The target is the PTS system fructose subfamily IIA component from Acidithiobacillus.

Target sequence: MNRIVLLTHSGLGRGFLSVLEHIYGAVPDAVELREIGADSDLEWEKAQLRQRIGQLAPGEALLILTDLFGATPTNIVPVEMLGARARMVTGVNLPMLLRALSRRDMPVQPWLDAVLAGAHEGIRAFPHKRGNFPS

Starting nanobody (VHH), numbered sequentially along the chain: QVQLVESGGGLVQPGGSLRLSCAASGIDFALFAVGWYRQAPGKQRELVARSWPSGKLDYADSVKGRFTISRDNDKSTVYLQMNSLKPEDTAVYYCNIRGIDPDTFRIVDSWGQGTQVTVSS

Co-folded model of the target and the binder:
């Protein structure tokens, strides 16, 4: 089964989990949280991510969702271990996370495609132009 | 679009049992909170029982130990087994489905038409 690591600056990931608890009654088991704060041991955190990726069971996949490209939570991801079974997407938003959960049964590449599509499809700009109402 | 069809209501004597069913269509049932509410004449609608996607169950204090909610996600159906019925349980029972549709990101909050439960000797 596909699993999700939410890897963010301190405070942000907990906010996402609170919304998941509101929607689902509890945080789904497939979601794991790692928050990075000013006092975090970054080498230890990177080692924990390596261990997590290395512990994937046969047929499991991991999607690491980070908050900001170029920021510390993203920069500690061991990119050399990313590949067919461990992927990273930056710039997490709530639509992205919801889609990642709802499509966990998919093979990894279609799953990633659905997750990225969900992230974009959940973004709308207002107001609409006069005469061009959303269908 | 979400459609909910309740069944199983009726007239029963005190101490009796009824099983309510609510079949949903147009939605991936497993992703939503589903539950039963009831409204007696002159009273506000109240939660009776709710099943969350996580497996968490909520019950009103007045029905704990007597009512059991269950769901069958493969059949998109939620059930309410009502035992040891009392006159105070007399009400219209409504099925509700609630959550966020992960395909559209819209809020879903849909109700059935209701089914009458009357407990009277």
């Amino acid at each position: 089964m596909n699993r999700i690591v939410l890897l963010t600056h301190s405070g942000l990931g907990r906010g996402f989990l609170s919304v998941l608890e509101h929607i689902y009654g509890a945080v789904p088991d497939a979601v794991e949280l790692r928050e990075i704060g000013a006092d975090s041991d970054l080498e230890w955190e990177k080692a924990q991510l390596r261990q997590r990726i290395g512990q994937l069971a046969p047929g499991e996949a991991l999607l690491i969702l980070t908050d900001l490209f170029g920021a510390t939570p993203t920069n500690i991801v061991p990119v050399e271990m990313l590949g067919a079974r461990a992927r990273m997407v930056t710039g997490v938003n709530l639509p992205m996370l919801l889609r990642a959960l709802s499509r966990r049964d998919m093979p990894v590449q279609p799953w990633l495609d659905a997750v990225l599509a969900g992230a974009h499809e959940g973004i709308r700009a207002f107001p609409h132009k006069r005469g061009n109402f959303p269908s | 679009q979400v459609q909910l069809v309740e069944s199983g209501g009726g007239l029963v004597q005190p101490g009796g049992s009824l099983r309510l069913s609510c079949a949903a269509s147009g939605i991936d049932f497993a992703l939503f909170a589903v539950g039963w509410y009831r409204q007696a004449p002159g009273k506000q609608r109240e939660l009776v029982a709710r099943s969350w996607p996580s497996g968490k169950l909520d019950y009103a204090d007045s029905v704990k130990g007597r009512f059991t909610i269950s769901r069958d996600n493969d059949k998109s159906t939620v059930y309410l087994q009502m035992n040891s019925l009392k006159p105070e349980d007399t009400a219209v029972y409504y099925c509700n489905i609630r959550g966020i549709d992960p395909d559209t990101f819209r809020i879903v909050d849909s109700w059935g038409q209701g089914t009458q439960v009357t407990v009277s000797s």

All structures and binding effects described here are computed predictions rather than measurements.

The first mutant changes the binder from L to A at position 31 in CDR1 and from F to E at position 105 in CDR3. L31 only grazes target Y24 and S102, while F105 lies against target helix residues P95, L98, R99, G118, E121 and G122. Predicted affinity is far lower than for the starting design, and no reliable pose emerges. A charge probably suits this largely nonpolar patch poorly, although the edit at 31 may contribute.

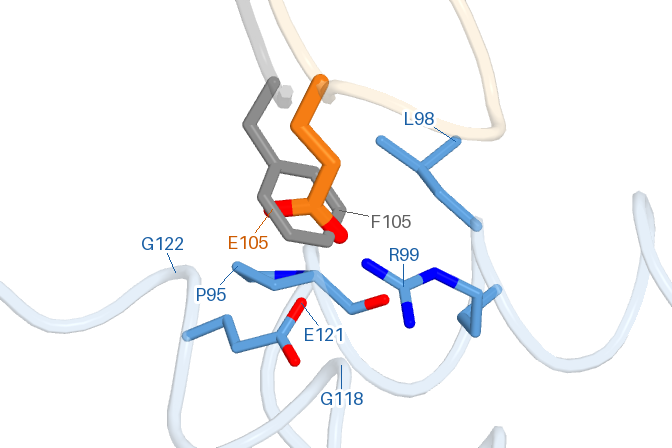
F to E at position 105, laid onto the earlier pose beside target P95, L98, R99 and G118, with the old side chain gray, the new one orange and target residues blue. The close-ups each come from a single predicted structure, whose polar contacts are dashed; the text goes by what most predictions agree on, which may be fewer bonds.

The next mutant edits the same two contact sites, with L to I at position 31 and F to M at position 105. Again predicted affinity is far lower, and the binder cannot be placed with confidence. Both replacements are hydrophobic, which suggests that nonpolar character alone is insufficient and that position 105 may need a flat ring.

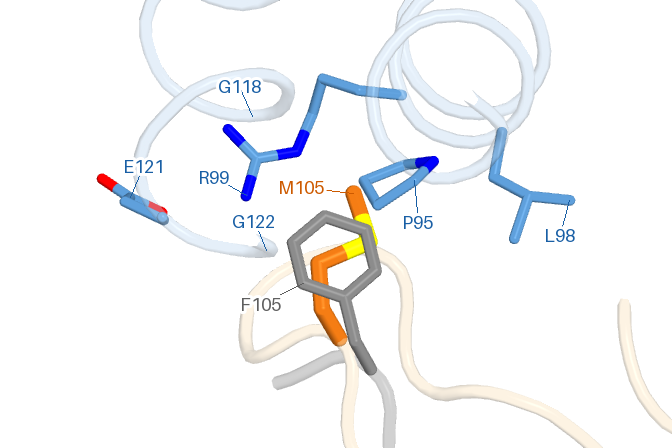
F to M at position 105, with target P95, L98, R99 and G118.

In CDR2, P to W at position 53 is paired with K to R at position 56. P53 rests on target Y24, and K56 on target G25. This mutant has much lower predicted affinity and no dependable pose. Since arginine preserves the charge, exchanging a compact, rigid proline for a bulky residue is the likelier cause.

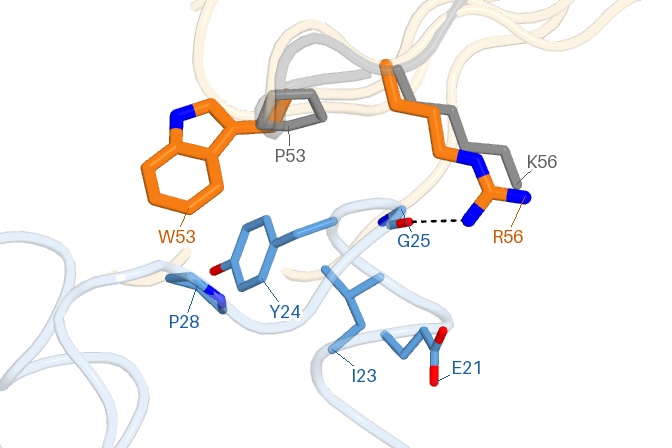
P to W at position 53 and K to R at position 56, with target I23, Y24 and G25.

A single edit follows, S to K at position 54. The serine makes hydrogen bonds to the backbone of target Y24 and touches target A26. Predicted affinity falls far below that of the start. The binding geometry is uncertain, but a long, flexible, charged side chain may give up the serine's interactions without supplying a substitute.

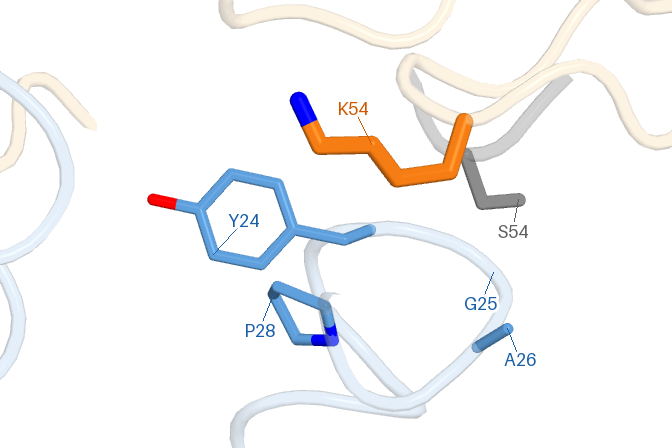
S to K at position 54, laid onto the earlier pose beside target Y24, G25, A26 and P28.

Another mutant combines K to L at position 56 with I to M at position 100, replacing residues that contact target G25 and I23, respectively. The result is a far lower predicted affinity, with no well-defined complex. Losing either the lysine's charge or the isoleucine's branched shape could be responsible.

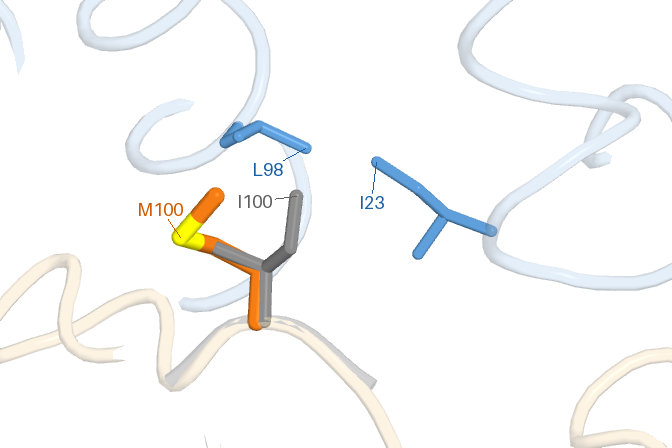
I to M at position 100, with target I23 and L98.

L to W at position 31 is then made alone, where the leucine lies just within reach of target Y24 and S102. Predicted affinity is higher, and this mutant replaces the start as the working design. W31 packs against both target residues, suggesting that its large ring fills space that leucine leaves open. CDR3 also adjusts. Binder I100 gains a backbone hydrogen bond to target Y24, while binder P102 meets target L98 and moves its backbone hydrogen bond from target R99 to S102. Binder F105 loses contact with target E121.

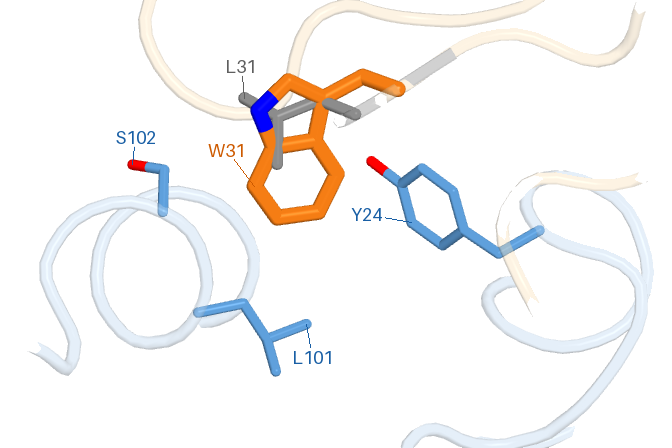
L to W at position 31, with target Y24, L101 and S102.

On this background, S to T at position 54 accompanies I to L at position 100. S54 bonds to the target Y24 backbone and touches G25 and A26, while I100 contacts target I23 and Y24. Predicted affinity is essentially unchanged, and neither edit is kept. T54 loses the backbone-to-backbone bond but still hydrogen bonds to target Y24, and it packs against Y24, A26 and P28. L100 retains the old contacts and adds target L98, while binder F105 loses target R99. These conservative edits seem to trade interactions of similar value.

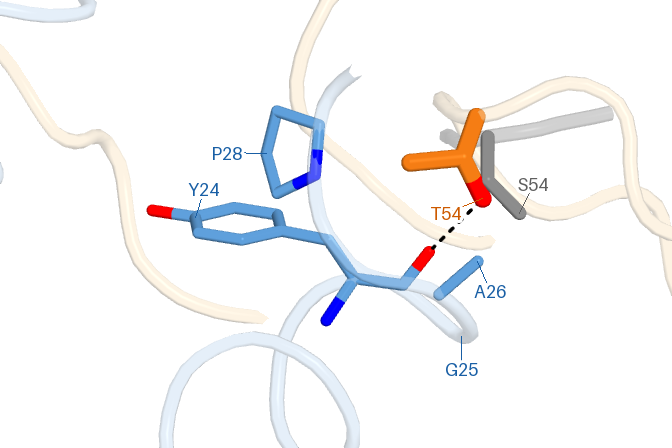
S to T at position 54, with target Y24, G25, A26 and P28.

The next mutant carries W to L at position 31 and V to I at position 108. W31 sits against target Y24 and S102, whereas V108 has no persistent target contact. Predicted affinity is lower than for the working design. L31 makes only marginal contact, I108 does not engage the target, and the CDR3 adjustments that came with tryptophan are reversed. This points to loss of the ring as the likely cause.

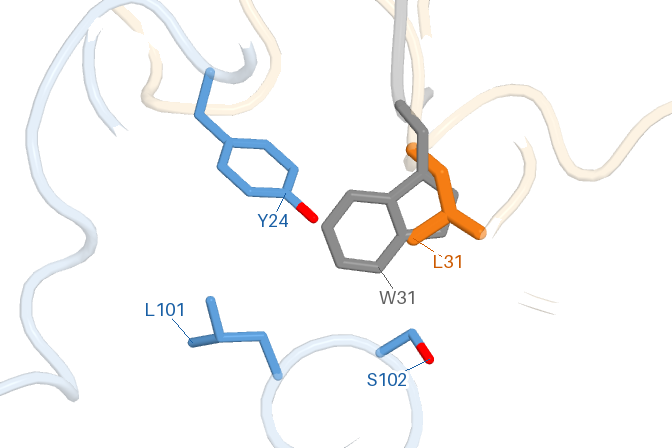
W to L at position 31, with target Y24, L101 and S102.

Within CDR3, D to F at position 103 is combined with F to Y at position 105. D103 forms salt bridges with target R99 and R103 and a hydrogen bond to S102, and F105 covers the patch around target P95 and L98. Predicted affinity stays about the same, so the working design is retained. F103 gives up the salt bridges but lies against target S102 and R103. Y105 covers the same patch and adds hydrogen bonds to target R99 and the backbones of P95 and G118. Gains at one position may offset losses at the other, or both edits may be nearly neutral.

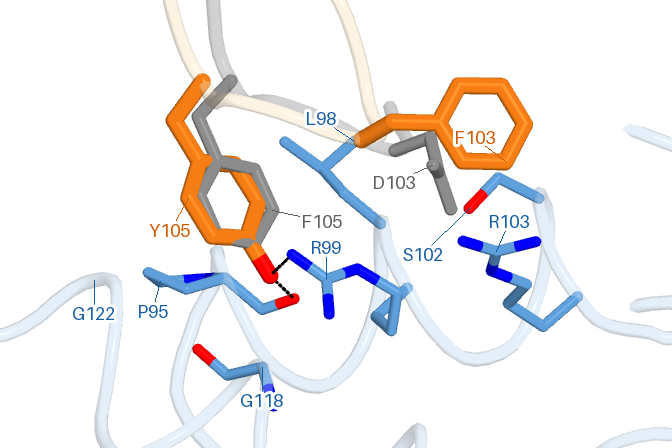
D to F at position 103 and F to Y at position 105, with target P95, R99, S102, R103 and G118.

W to F at position 31 puts a different aromatic residue at the site facing target Y24 and S102. The mutant has lower predicted affinity and is set aside. F31 touches only S102, and binder I100 and P102 lose the contacts gained with tryptophan. A single ring appears too small to span the site and support that CDR3 arrangement.

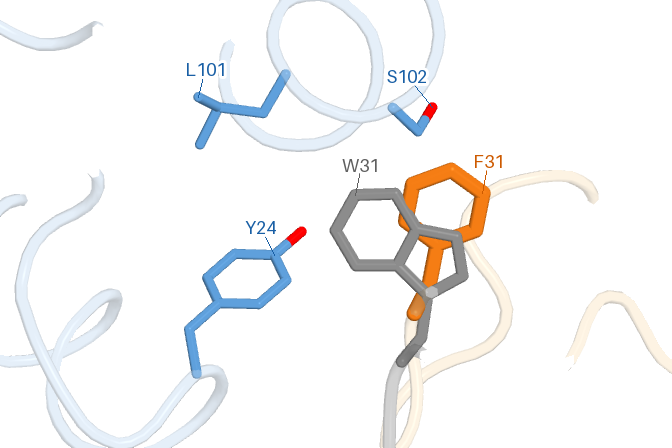
W to F at position 31, with target Y24, L101 and S102.

S to F at position 54 is next paired with I to E at position 107. The serine hydrogen bonds to the target Y24 backbone, and I107 makes no lasting contact with the target. Predicted affinity is higher, so both edits enter the working design. F54 loses the hydrogen bonds and instead packs against target Y24 and P28, while E107 stays off the interface. Binder W31 gains target L101, and binder W52 loses target I23. Contact between the phenyl ring and the tyrosine and proline rings plausibly repays the lost bonds in a way that lysine cannot, though a contribution from E107 is not excluded.

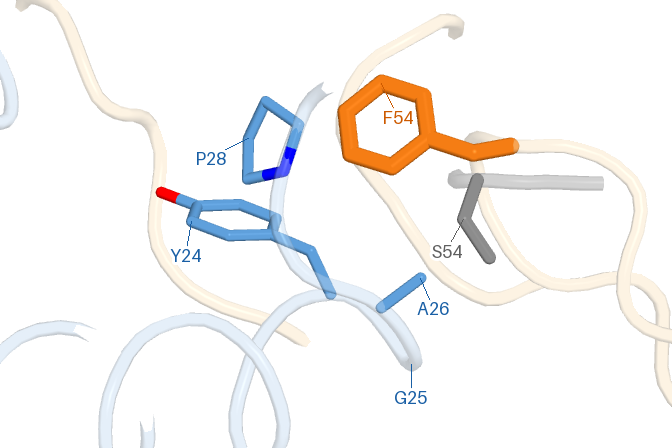
S to F at position 54, with target Y24, G25, A26 and P28.

P to L at position 53 alters the neighboring binder residue, which rests on target Y24. Predicted affinity is far lower than for the working design. L53 still touches Y24, but binder I100 loses its backbone bond to that residue, and binder P102 loses its L98 contact and S102 bond on the target. Proline probably holds CDR2 in a shape that lets the other loops seat well.

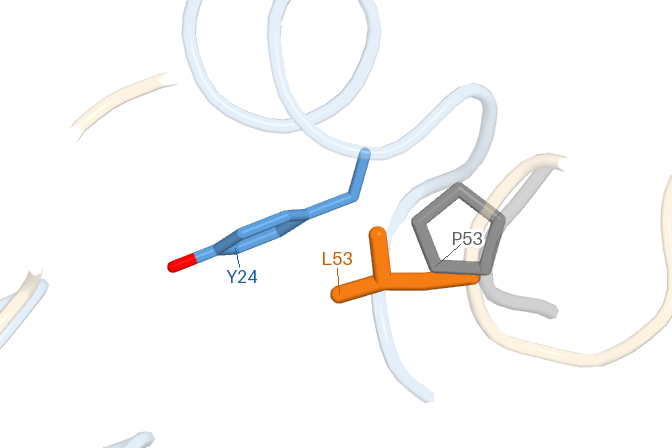
P to L at position 53, with target Y24.

Another mutant makes V to A at position 34 in CDR1 and R to Y at position 106 in CDR3. Neither original residue touches the target consistently. Predicted affinity comes out higher, and both edits join the working design. The new residues also lack stable target contacts and the rest of the interface is unchanged, so the contacts do not explain the gain.

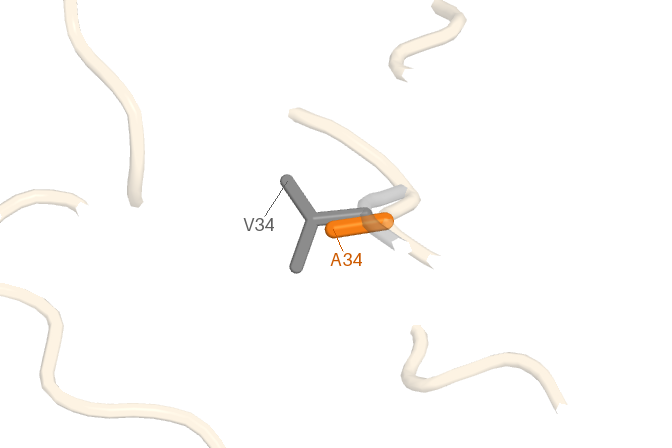
V to A at position 34, with no target residue close enough to be drawn.

P to F at position 53 is then combined with K to L at position 56, at the contacts with target Y24 and G25. This pair gives much lower predicted affinity and no trustworthy pose. The result fits a structural role for proline, although the same edit at 56 also appears in an earlier mutant with a large loss.

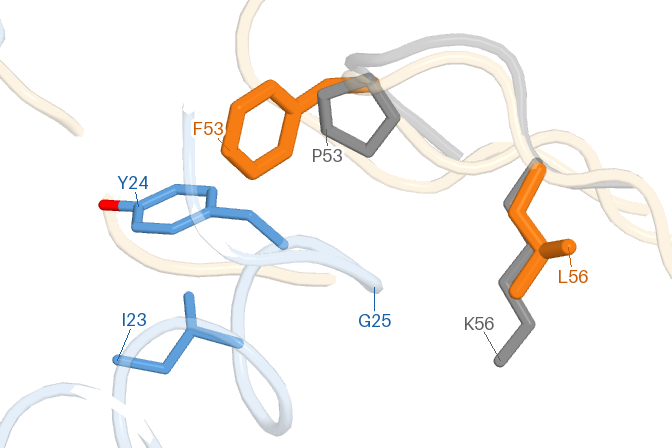
P to F at position 53 and K to L at position 56, laid onto the earlier pose beside target I23, Y24 and G25.

W to I at position 31 is made together with D to Y at position 103. W31 now lies against target Y24 and L101, and D103 pairs with target R99 and R103. Relative to the working design, predicted affinity is far lower. I31 reaches only target S102. Y103 packs against both arginines and hydrogen bonds to R103, but the salt bridges are gone, as are the backbone bonds from binder I100 and P102 to target Y24 and S102. Losing tryptophan probably accounts for part of the drop, and losing the acidic group may add to it.

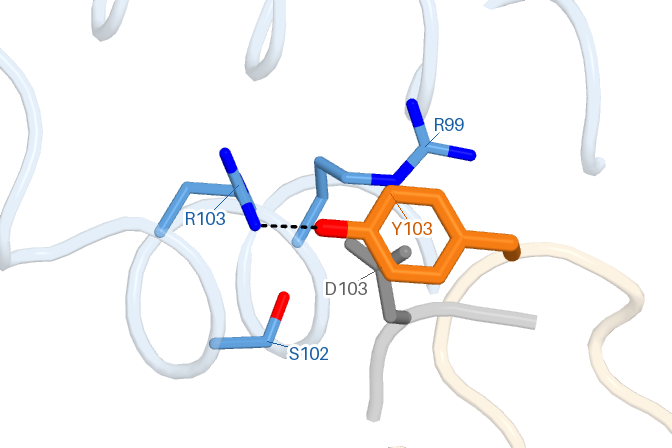
D to Y at position 103, with target R99, S102 and R103.

The best design overall carries L to W at position 31, V to A at position 34, S to F at position 54, R to Y at position 106 and I to E at position 107. Its predicted affinity is far higher than that of the start, and its interface is modelled with confidence.

Final sequence: QVQLVESGGGLVQPGGSLRLSCAASGIDFAWFAAGWYRQAPGKQRELVARSWPFGKLDYADSVKGRFTISRDNDKSTVYLQMNSLKPEDTAVYYCNIRGIDPDTFYEVDSWGQGTQVTVSS

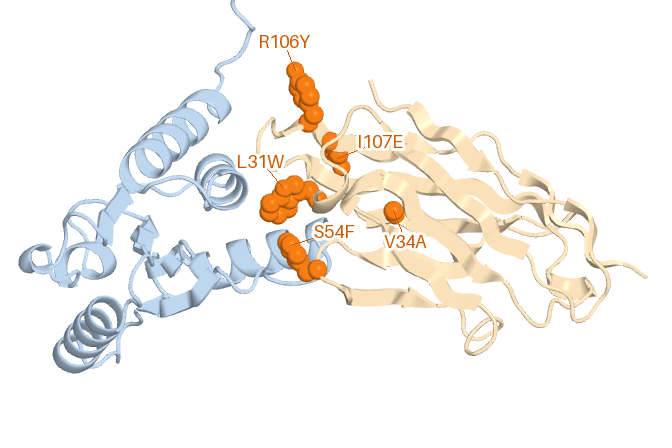
The whole final complex, with the target pale blue, the binder pale orange and the side chains that differ from the start as orange spheres.

The predictions favor a binder that sets aromatic side chains against two target regions, the stretch from I23 to P28 and the helical surface comprising P95 to R103 and G118. Binder position 31 links these regions and does best with tryptophan. Position 105 appears to need an aromatic ring, either phenylalanine or, in the one pairing tried, tyrosine. Phenylalanine at 54, introduced together with E107, is favored against target Y24 and P28, while serine and threonine are workable there.

Around these rings, the models favor keeping binder W52, P53 and K56 beside target Y24 and G25, a branched hydrophobic residue at 100 against target I23, and P102 against target L98 and S102. Aspartate at 103 complements the target's arginines, although phenylalanine is tolerated alongside Y105. A34 and Y106 help as a pair for reasons that remain unclear. The predictions argue most directly against a smaller residue at 31, replacement of proline at 53 and lysine at 54. On the evidence of paired edits, they also disfavor nonaromatic residues at 105.